# Designing a minibinder against an HNH endonuclease motif protein

A phenylalanine on a short helix is the landmark of this site on the target, an HNH endonuclease signature motif containing protein from Enterobacteriaceae. Around it lie a strand, loops and several acidic side chains.

Target sequence: MQARIGQGNFRAECLRLYPAGPVTGITFQPLLRASHIKPWSACQTAKERLDPHNGLMLAAHIDTLFDSGWISFANEGDILISNHLDFVTCDKLNLPERIIALPKSSYNYLQWHREYIFKG

Starting binder: MRRYRFSPEEEALLREIGFIAIRSGSREELERRLDPEQRRKLRAIFGKFSKTEIYFYLRRAAREEARRRR

Structure prediction before any mutation:
Amino acid sequence: MQARIGQGNFRAECLRLYPAGPVTGITFQPLLRASHIKPWSACQTAKERLDPHNGLMLAAHIDTLFDSGWISFANEGDILISNHLDFVTCDKLNLPERIIALPKSSYNYLQWHREYIFKG
Amino acid sequence: MRRYRFSPEEEALLREIGFIAIRSGSREELERRLDPEQRRKLRAIFGKFSKTEIYFYLRRAAREEARRRR
């Protein structure tokens, strides 16, 4: 499978930051997506779009939760779970209470995600 | 961890209901399983704490109860 120029660089750089998916611990890279924290469409510059600190390596189901705002993260890595996600689903997902401490270069993107994407 | 912020009374309720809570498909279903005093206490807790804080306490309480029942 050939990666599009630009996407391959972003993914490769995100994998250097996150050799294991920080939520699930998955190291099998085909199961991980390089997910934008501040969405690609919301970025105002190519620098933001290509910045690996604007990315997380997420398993597909975690990517869905994060991209749609069912979960987000505090800067220190504490998971934030939306009030709209029921307890049974939370328990079946077995989400961690905290992931690794996230790099300071990601903090502004994470703040944007918490403010504009996270459902609260 | 932020769970030390619950009062002893709040923790007691969350421990009491945790096993039921994680087996309920909605907050409405959970509340139907609770008596009126438990509902009042739970609603007060939701007024003070995030879903995240409440969920992780409930999960721990439920897992401890499941271990005791084995």

The 70-residue binder docks mainly through helix 4. Its Lys51, Tyr55 and Leu58 meet that phenylalanine, target Phe87, while its Phe56 covers a neighbouring hydrophobic patch. Below, residues numbered above 70 are the target's and the rest are the binder's. All structures and outcomes here are computed predictions, and none has been measured in the laboratory.

## R3K

Binder loop residue Arg3 only grazes target Glu97. With lysine, predicted binding is essentially unchanged, so arginine stays. Lys3 makes no lasting contact, suggesting a peripheral position.

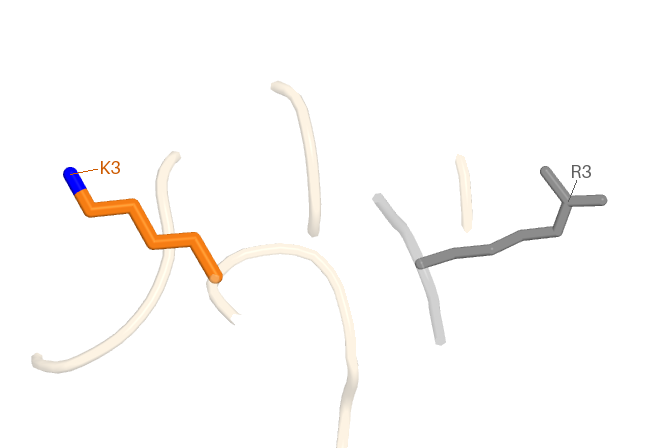
R3K, with the old binder laid onto the new pose, the old side chain gray and the new orange; target residues, blue elsewhere, are too distant to draw. Only one of the repeated predictions is pictured each time, with dashes for its possible hydrogen bonds; a bond that most other predictions lack is treated as absent in the text.

## I54L and F56Y

On helix 4, Ile54 brushes Phe87, and Phe56 lies against target Ile79, Ile81, Leu95, Pro96 and Glu97. The pair is predicted to weaken binding and is dropped. The mutant cannot be placed reliably. A hydroxyl may suit that largely nonpolar patch poorly, but either substitution could be responsible.

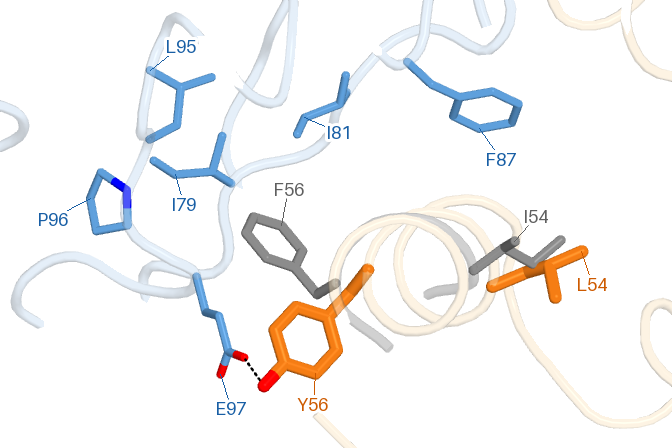
F56Y and I54L, with target Ile79, Ile81, Phe87 and Leu95.

## L58Q and R59F

Leu58 rests on Phe87, while Arg59 hydrogen-bonds to target Asn94 and the Leu95 backbone. Predicted binding is weaker, and neither substitution is kept. The resulting pose is uncertain, though the chemistry looks mismatched at both positions: an amide replaces a hydrophobic contact, and a phenyl ring replaces a hydrogen-bond donor.

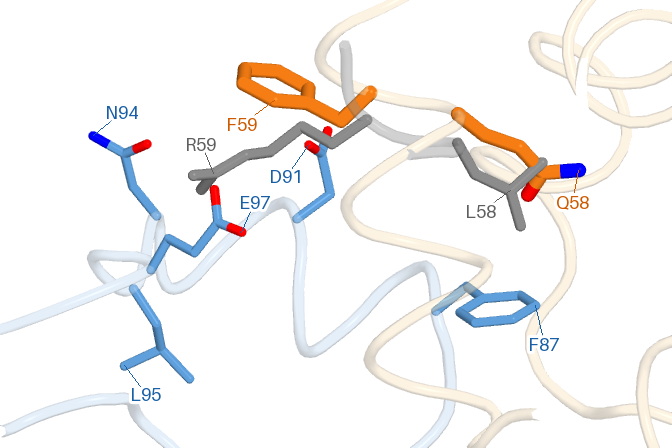
R59F and L58Q laid onto the earlier pose, with target Phe87, Asn94 and Leu95.

## M1R and L30H

Terminal Met1 lightly touches target Glu97 and Arg98, and Leu30 on helix 2 just reaches Phe87. Predicted binding hardly moves, so the pair is left behind. Arg1 still grazes Arg98 and His30 has no stable contact; there was probably little to lose.

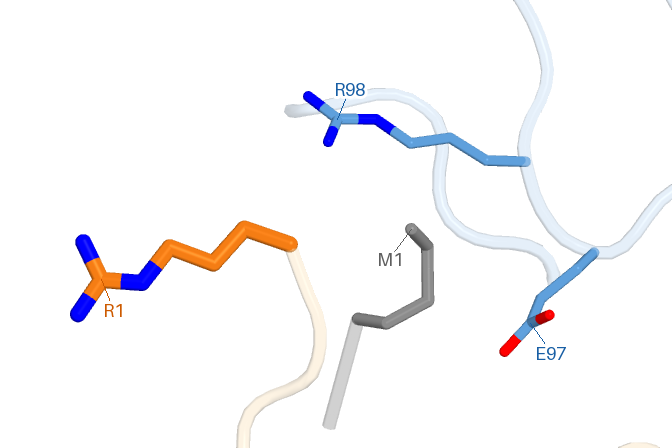
M1R, with target Glu97 and Arg98.

## R27Q and K51R

Arg27 on helix 2 has no consistent partner. Lys51 lies along target Ser82, Asn83 and Phe87, hydrogen-bonding to the backbone of Asn83 and Leu85. Together the substitutions are predicted to strengthen binding, making this the best design so far. Arg51 repeats the lysine's interactions and Gln27 has no firm contact, so the contacts do not explain the gain.

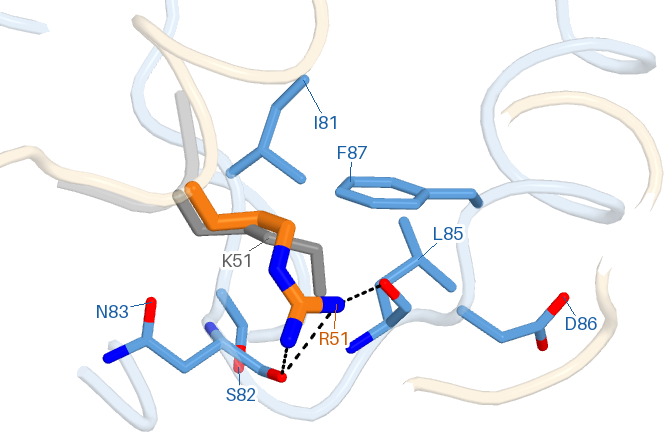
K51R, with target Ser82, Asn83, Leu85 and Phe87.

## G25K and F46L

Loop residue Gly25 skims target Asp86 and Val88, and Phe46 on helix 3 leans on Phe87. Predicted binding is about the same, and neither is adopted. Lys25 now packs against Val88 while Leu46 scarcely reaches Phe87, so a gain may offset a loss.

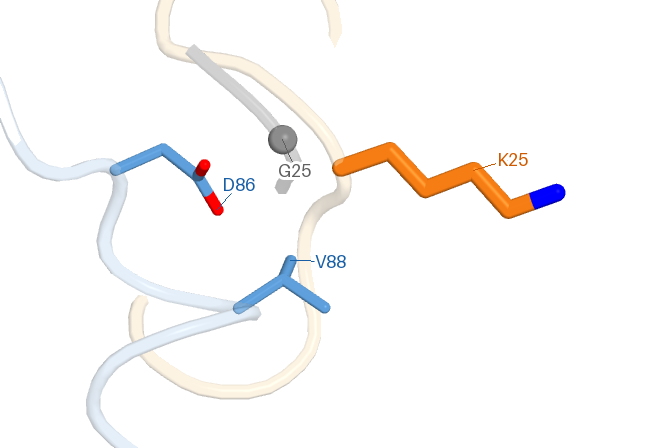
G25K, with target Asp86 and Val88.

## L58M

Leu58 meets Phe87 from helix 4. With methionine, predicted binding is much stronger, and the substitution is carried forward. Met58 still contacts the ring, while Gln27 gains a hydrogen bond to the Val88 backbone and Phe46 and Arg51 lose their packing against Phe87. The flexible, unbranched side chain may let the binder settle differently around the ring.

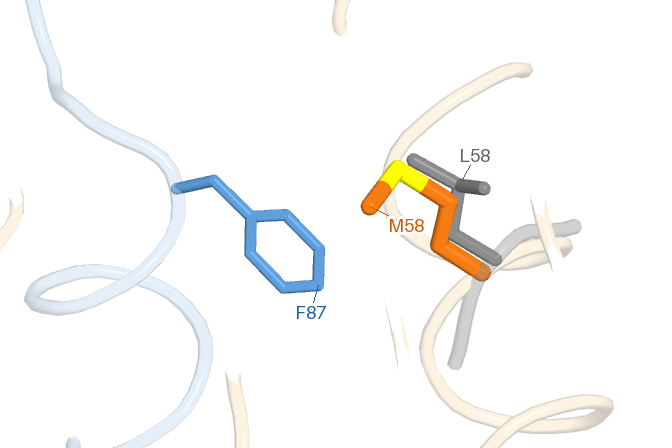
L58M, with target Phe87.

## I54V and M58L

This mutant shortens Ile54, currently without a stable contact, and returns Met58, on Phe87, to leucine. Predicted binding is weaker, so Ile54 and Met58 remain. Leu58 still meets Phe87 and Val54 has no partner, but Arg51 loses its bond to the Leu85 backbone. That fits a preference for methionine, although valine may contribute.

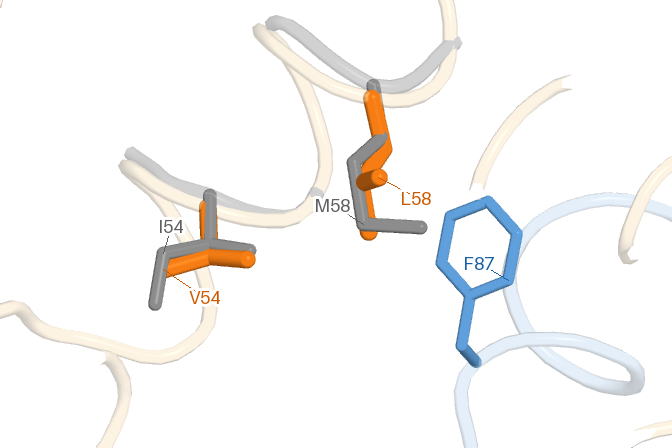
M58L and I54V, with target Phe87.

## A21L and F46Q

Ala21 on helix 1 sits against Phe87, whereas Phe46 now lacks a lasting contact. The pair is predicted to strengthen binding greatly, and both join the best design so far. Leu21 spans Phe87, Val88 and Asp91. Gln46, Leu30, Arg51 and Ile54 all close onto Phe87, though Tyr55 leaves Ile81. Fuller enclosure of the ring is a plausible cause, but the substitutions' shares cannot be separated.

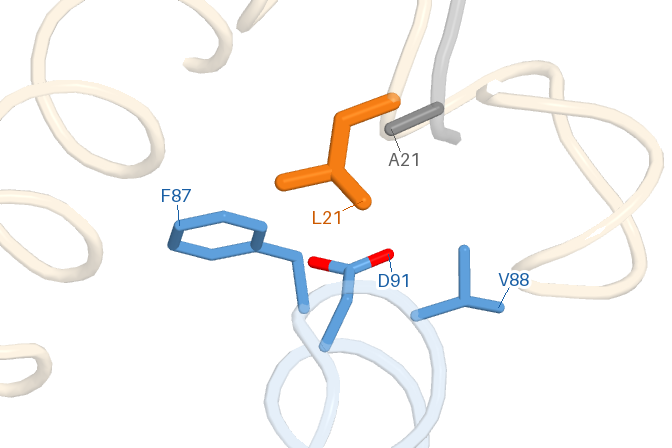
A21L, with target Phe87, Val88 and Asp91.

## F56K

Phe56 covers Ile79, Ile81, Leu95, Pro96 and Glu97. Lysine makes predicted binding far weaker and is rejected. Lys56 lies against Glu97 and bonds to its backbone but abandons the nonpolar residues. Tyr55 regains Ile81, which apparently cannot make up for losing the aromatic cover over this patch.

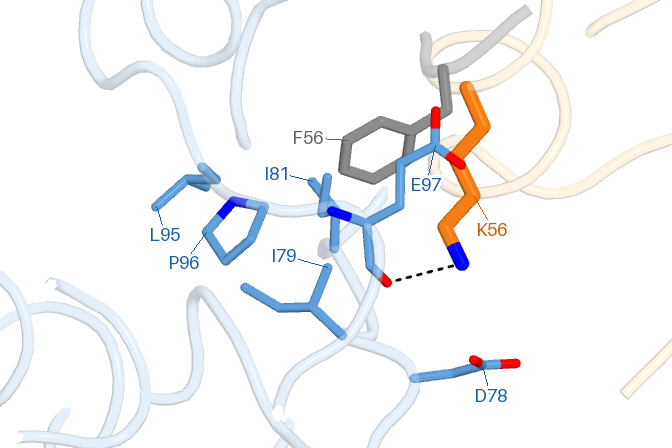
F56K, with target Ile79, Ile81, Leu95, Pro96 and Glu97.

## L21F and Y55R

Leu21 contacts Phe87, Val88 and Asp91. Tyr55 packs against Phe87, Cys90 and Asp91 and hydrogen-bonds to the Cys90 backbone. Predicted binding is much weaker, and the mutant is discarded. No dependable pose emerges; crowding by Phe21, loss of the tyrosine's interactions, or both could be the cause.

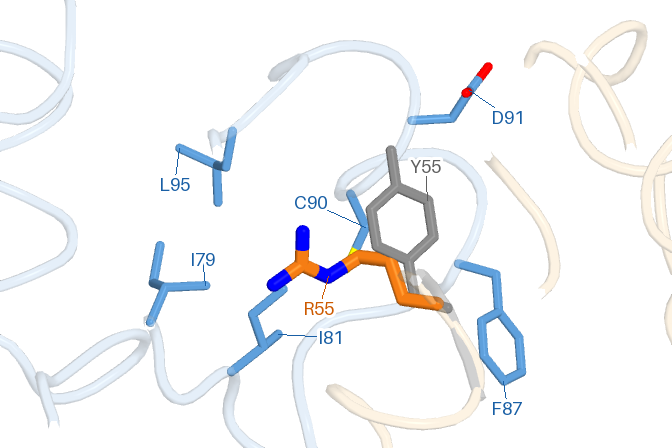
Y55R laid onto the earlier pose, with target Phe87, Cys90 and Asp91.

## R51V

Arg51 runs along Ile81, Ser82, Asn83 and Phe87 and bonds to the backbone of Asn83 and Leu85. Valine leaves predicted binding about level and is not adopted. It keeps the packing against Asn83 and Phe87, plus a bond from the binder's own backbone to Asn83. The arginine's side-chain hydrogen bonds therefore seem dispensable.

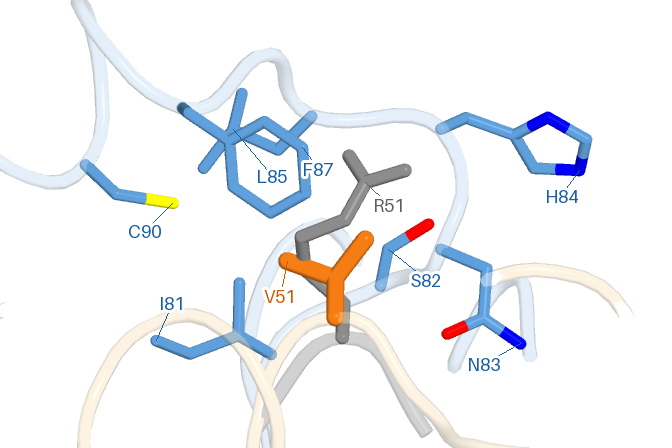
R51V, with target Ser82, Asn83, Leu85 and Phe87.

## L42R and R59D

Leu42 on helix 3 grazes Phe87, and Arg59 bonds to Asn94 and the Leu95 backbone. These substitutions are predicted to weaken binding sharply and are dropped. Arg42 remains marginal, Leu30 comes off Phe87, and Asp59 loses the hydrogen bonds while sitting near target Asp91. Repulsion between the carboxylates probably contributes, though Arg42 may too.

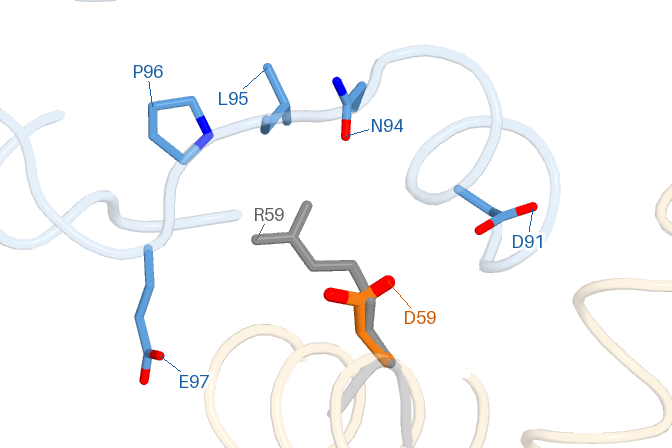
R59D, with target Asp91, Asn94 and Leu95.

## R51K

Arg51, stretched along the target's Ser82 to Leu85 loop, reverts to lysine. There is no appreciable change in predicted binding, and arginine stays. Lys51 makes the same contacts, hinting that the earlier gain from R27Q and K51R owed more to Gln27, although the surroundings have since changed.

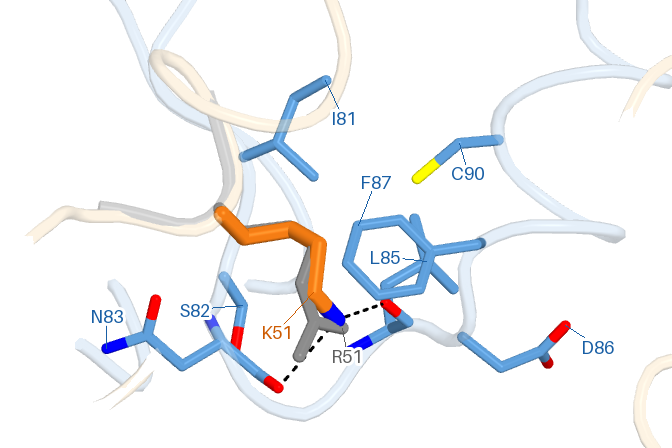
R51K, with target Ser82, Asn83, Leu85 and Phe87.

## Y4F and I22R

Loop residue Tyr4 has no regular target contact, and Ile22 on helix 1 brushes Asp91. Predicted binding is similar, so neither is retained. Phe4 stays uninvolved and Tyr55 gains a hydrogen bond to Asp91. Arg22 only skims that acid, perhaps too loosely for its charge to help.

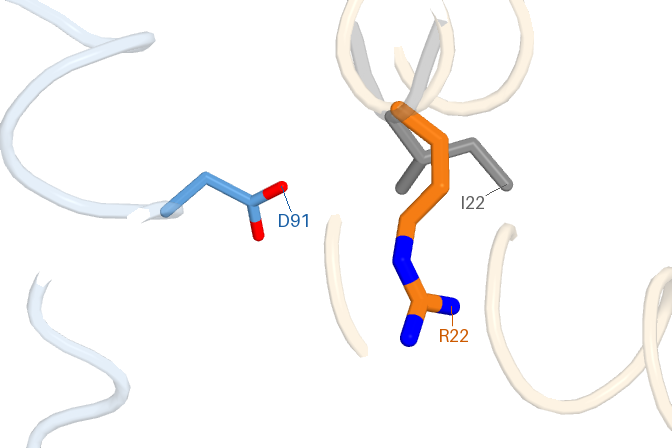
I22R, with target Asp91.

## G25V and I54P

Gly25 lightly touches target Val88 and Lys92, while Ile54 rests on Phe87. Predicted binding is far weaker, and both are rejected. Val25 keeps the same faint contacts, but Pro54 loses Phe87. Lacking a backbone amide hydrogen, proline may also distort helix 4, although valine could strain the loop.

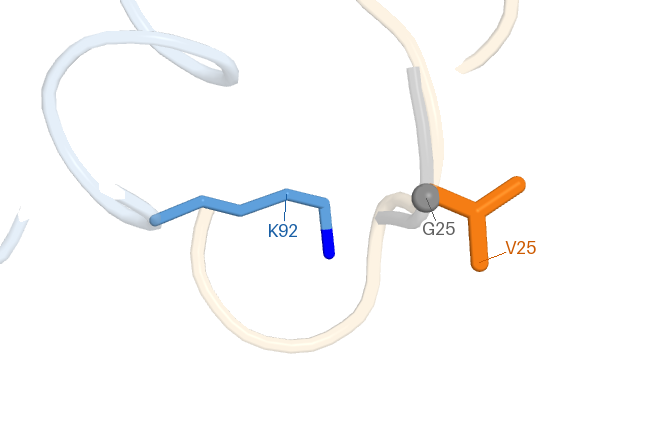
G25V, with target Lys92.

## Q46V

Gln46 sits against Phe87 from helix 3. With valine, predicted binding holds steady, and glutamine is kept. Val46 also meets the ring, so the amide appears unnecessary.

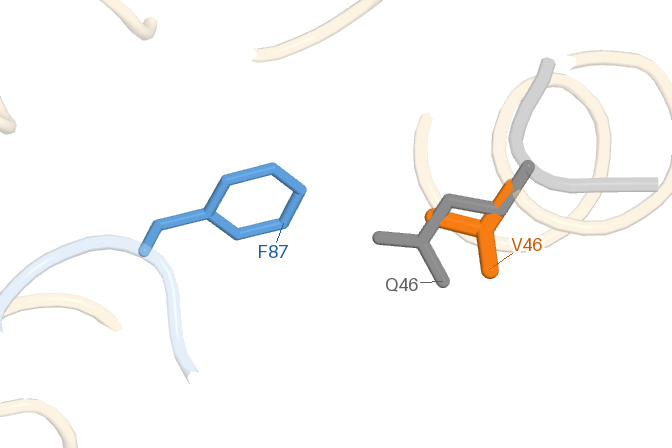
Q46V, with target Phe87.

## Q46Y

The same Gln46, beside Phe87, becomes tyrosine. This is predicted to weaken binding and is not taken forward. Tyr46 still contacts Phe87, so the contacts give no clear explanation; its bulk may fit poorly among the neighbouring side chains.

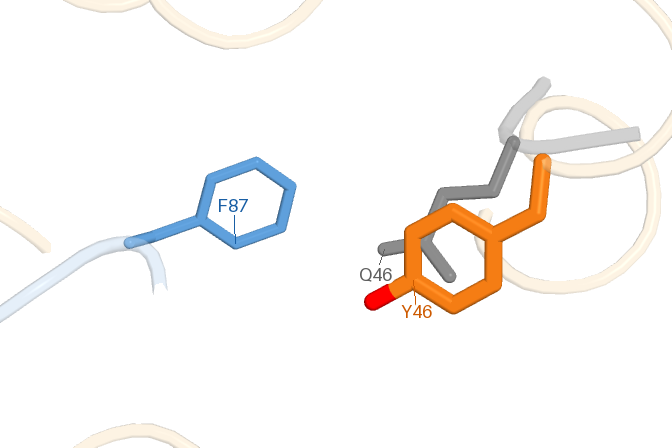
Q46Y, with target Phe87.

## What the target wants from a binder

The overall best design carries A21L, R27Q, F46Q, K51R and L58M. Its interface is confidently modelled, and its predicted binding is much stronger than the starting binder's.

Final sequence: MRRYRFSPEEEALLREIGFILIRSGSQEELERRLDPEQRRKLRAIQGKFSRTEIYFYMRRAAREEARRRR

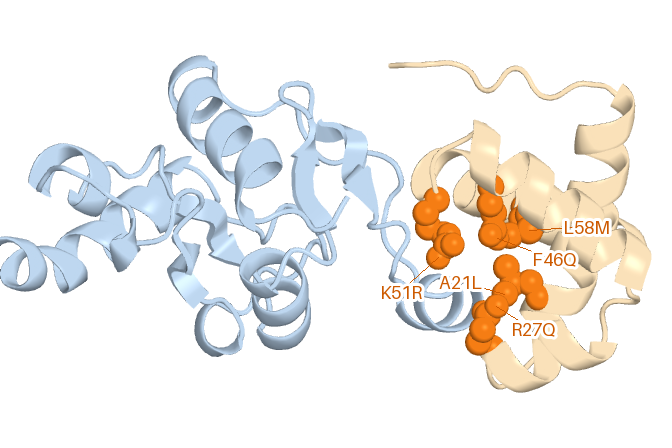
The final complex, with the target pale blue, the binder pale orange and side chains that differ from the start as orange spheres.

The predictions favor surrounding target Phe87 with mostly nonpolar side chains from several helices: binder Leu21, Leu30, Ile54, Tyr55 and Met58, with the clearest evidence for methionine. Position 46 accepts glutamine or valine more readily than tyrosine, and position 51 accepts arginine, lysine or valine. Next to this cluster, they favor a hydrophobic ring, Phe56, over target Ile79, Ile81, Leu95 and Pro96.

Polar contacts complete the modelled interface. Binder Gln27, Thr52, Tyr55 and Arg59 hydrogen-bond to the target backbone, Arg59 and Arg63 bond to Asn94, and Arg60 forms a salt bridge with Glu97.

The predictions argue against lysine at position 56. Less directly, because these substitutions came in pairs, they also discourage an acid at position 59 near target Asp91, loss of Tyr55 or Arg59, and proline within helix 4.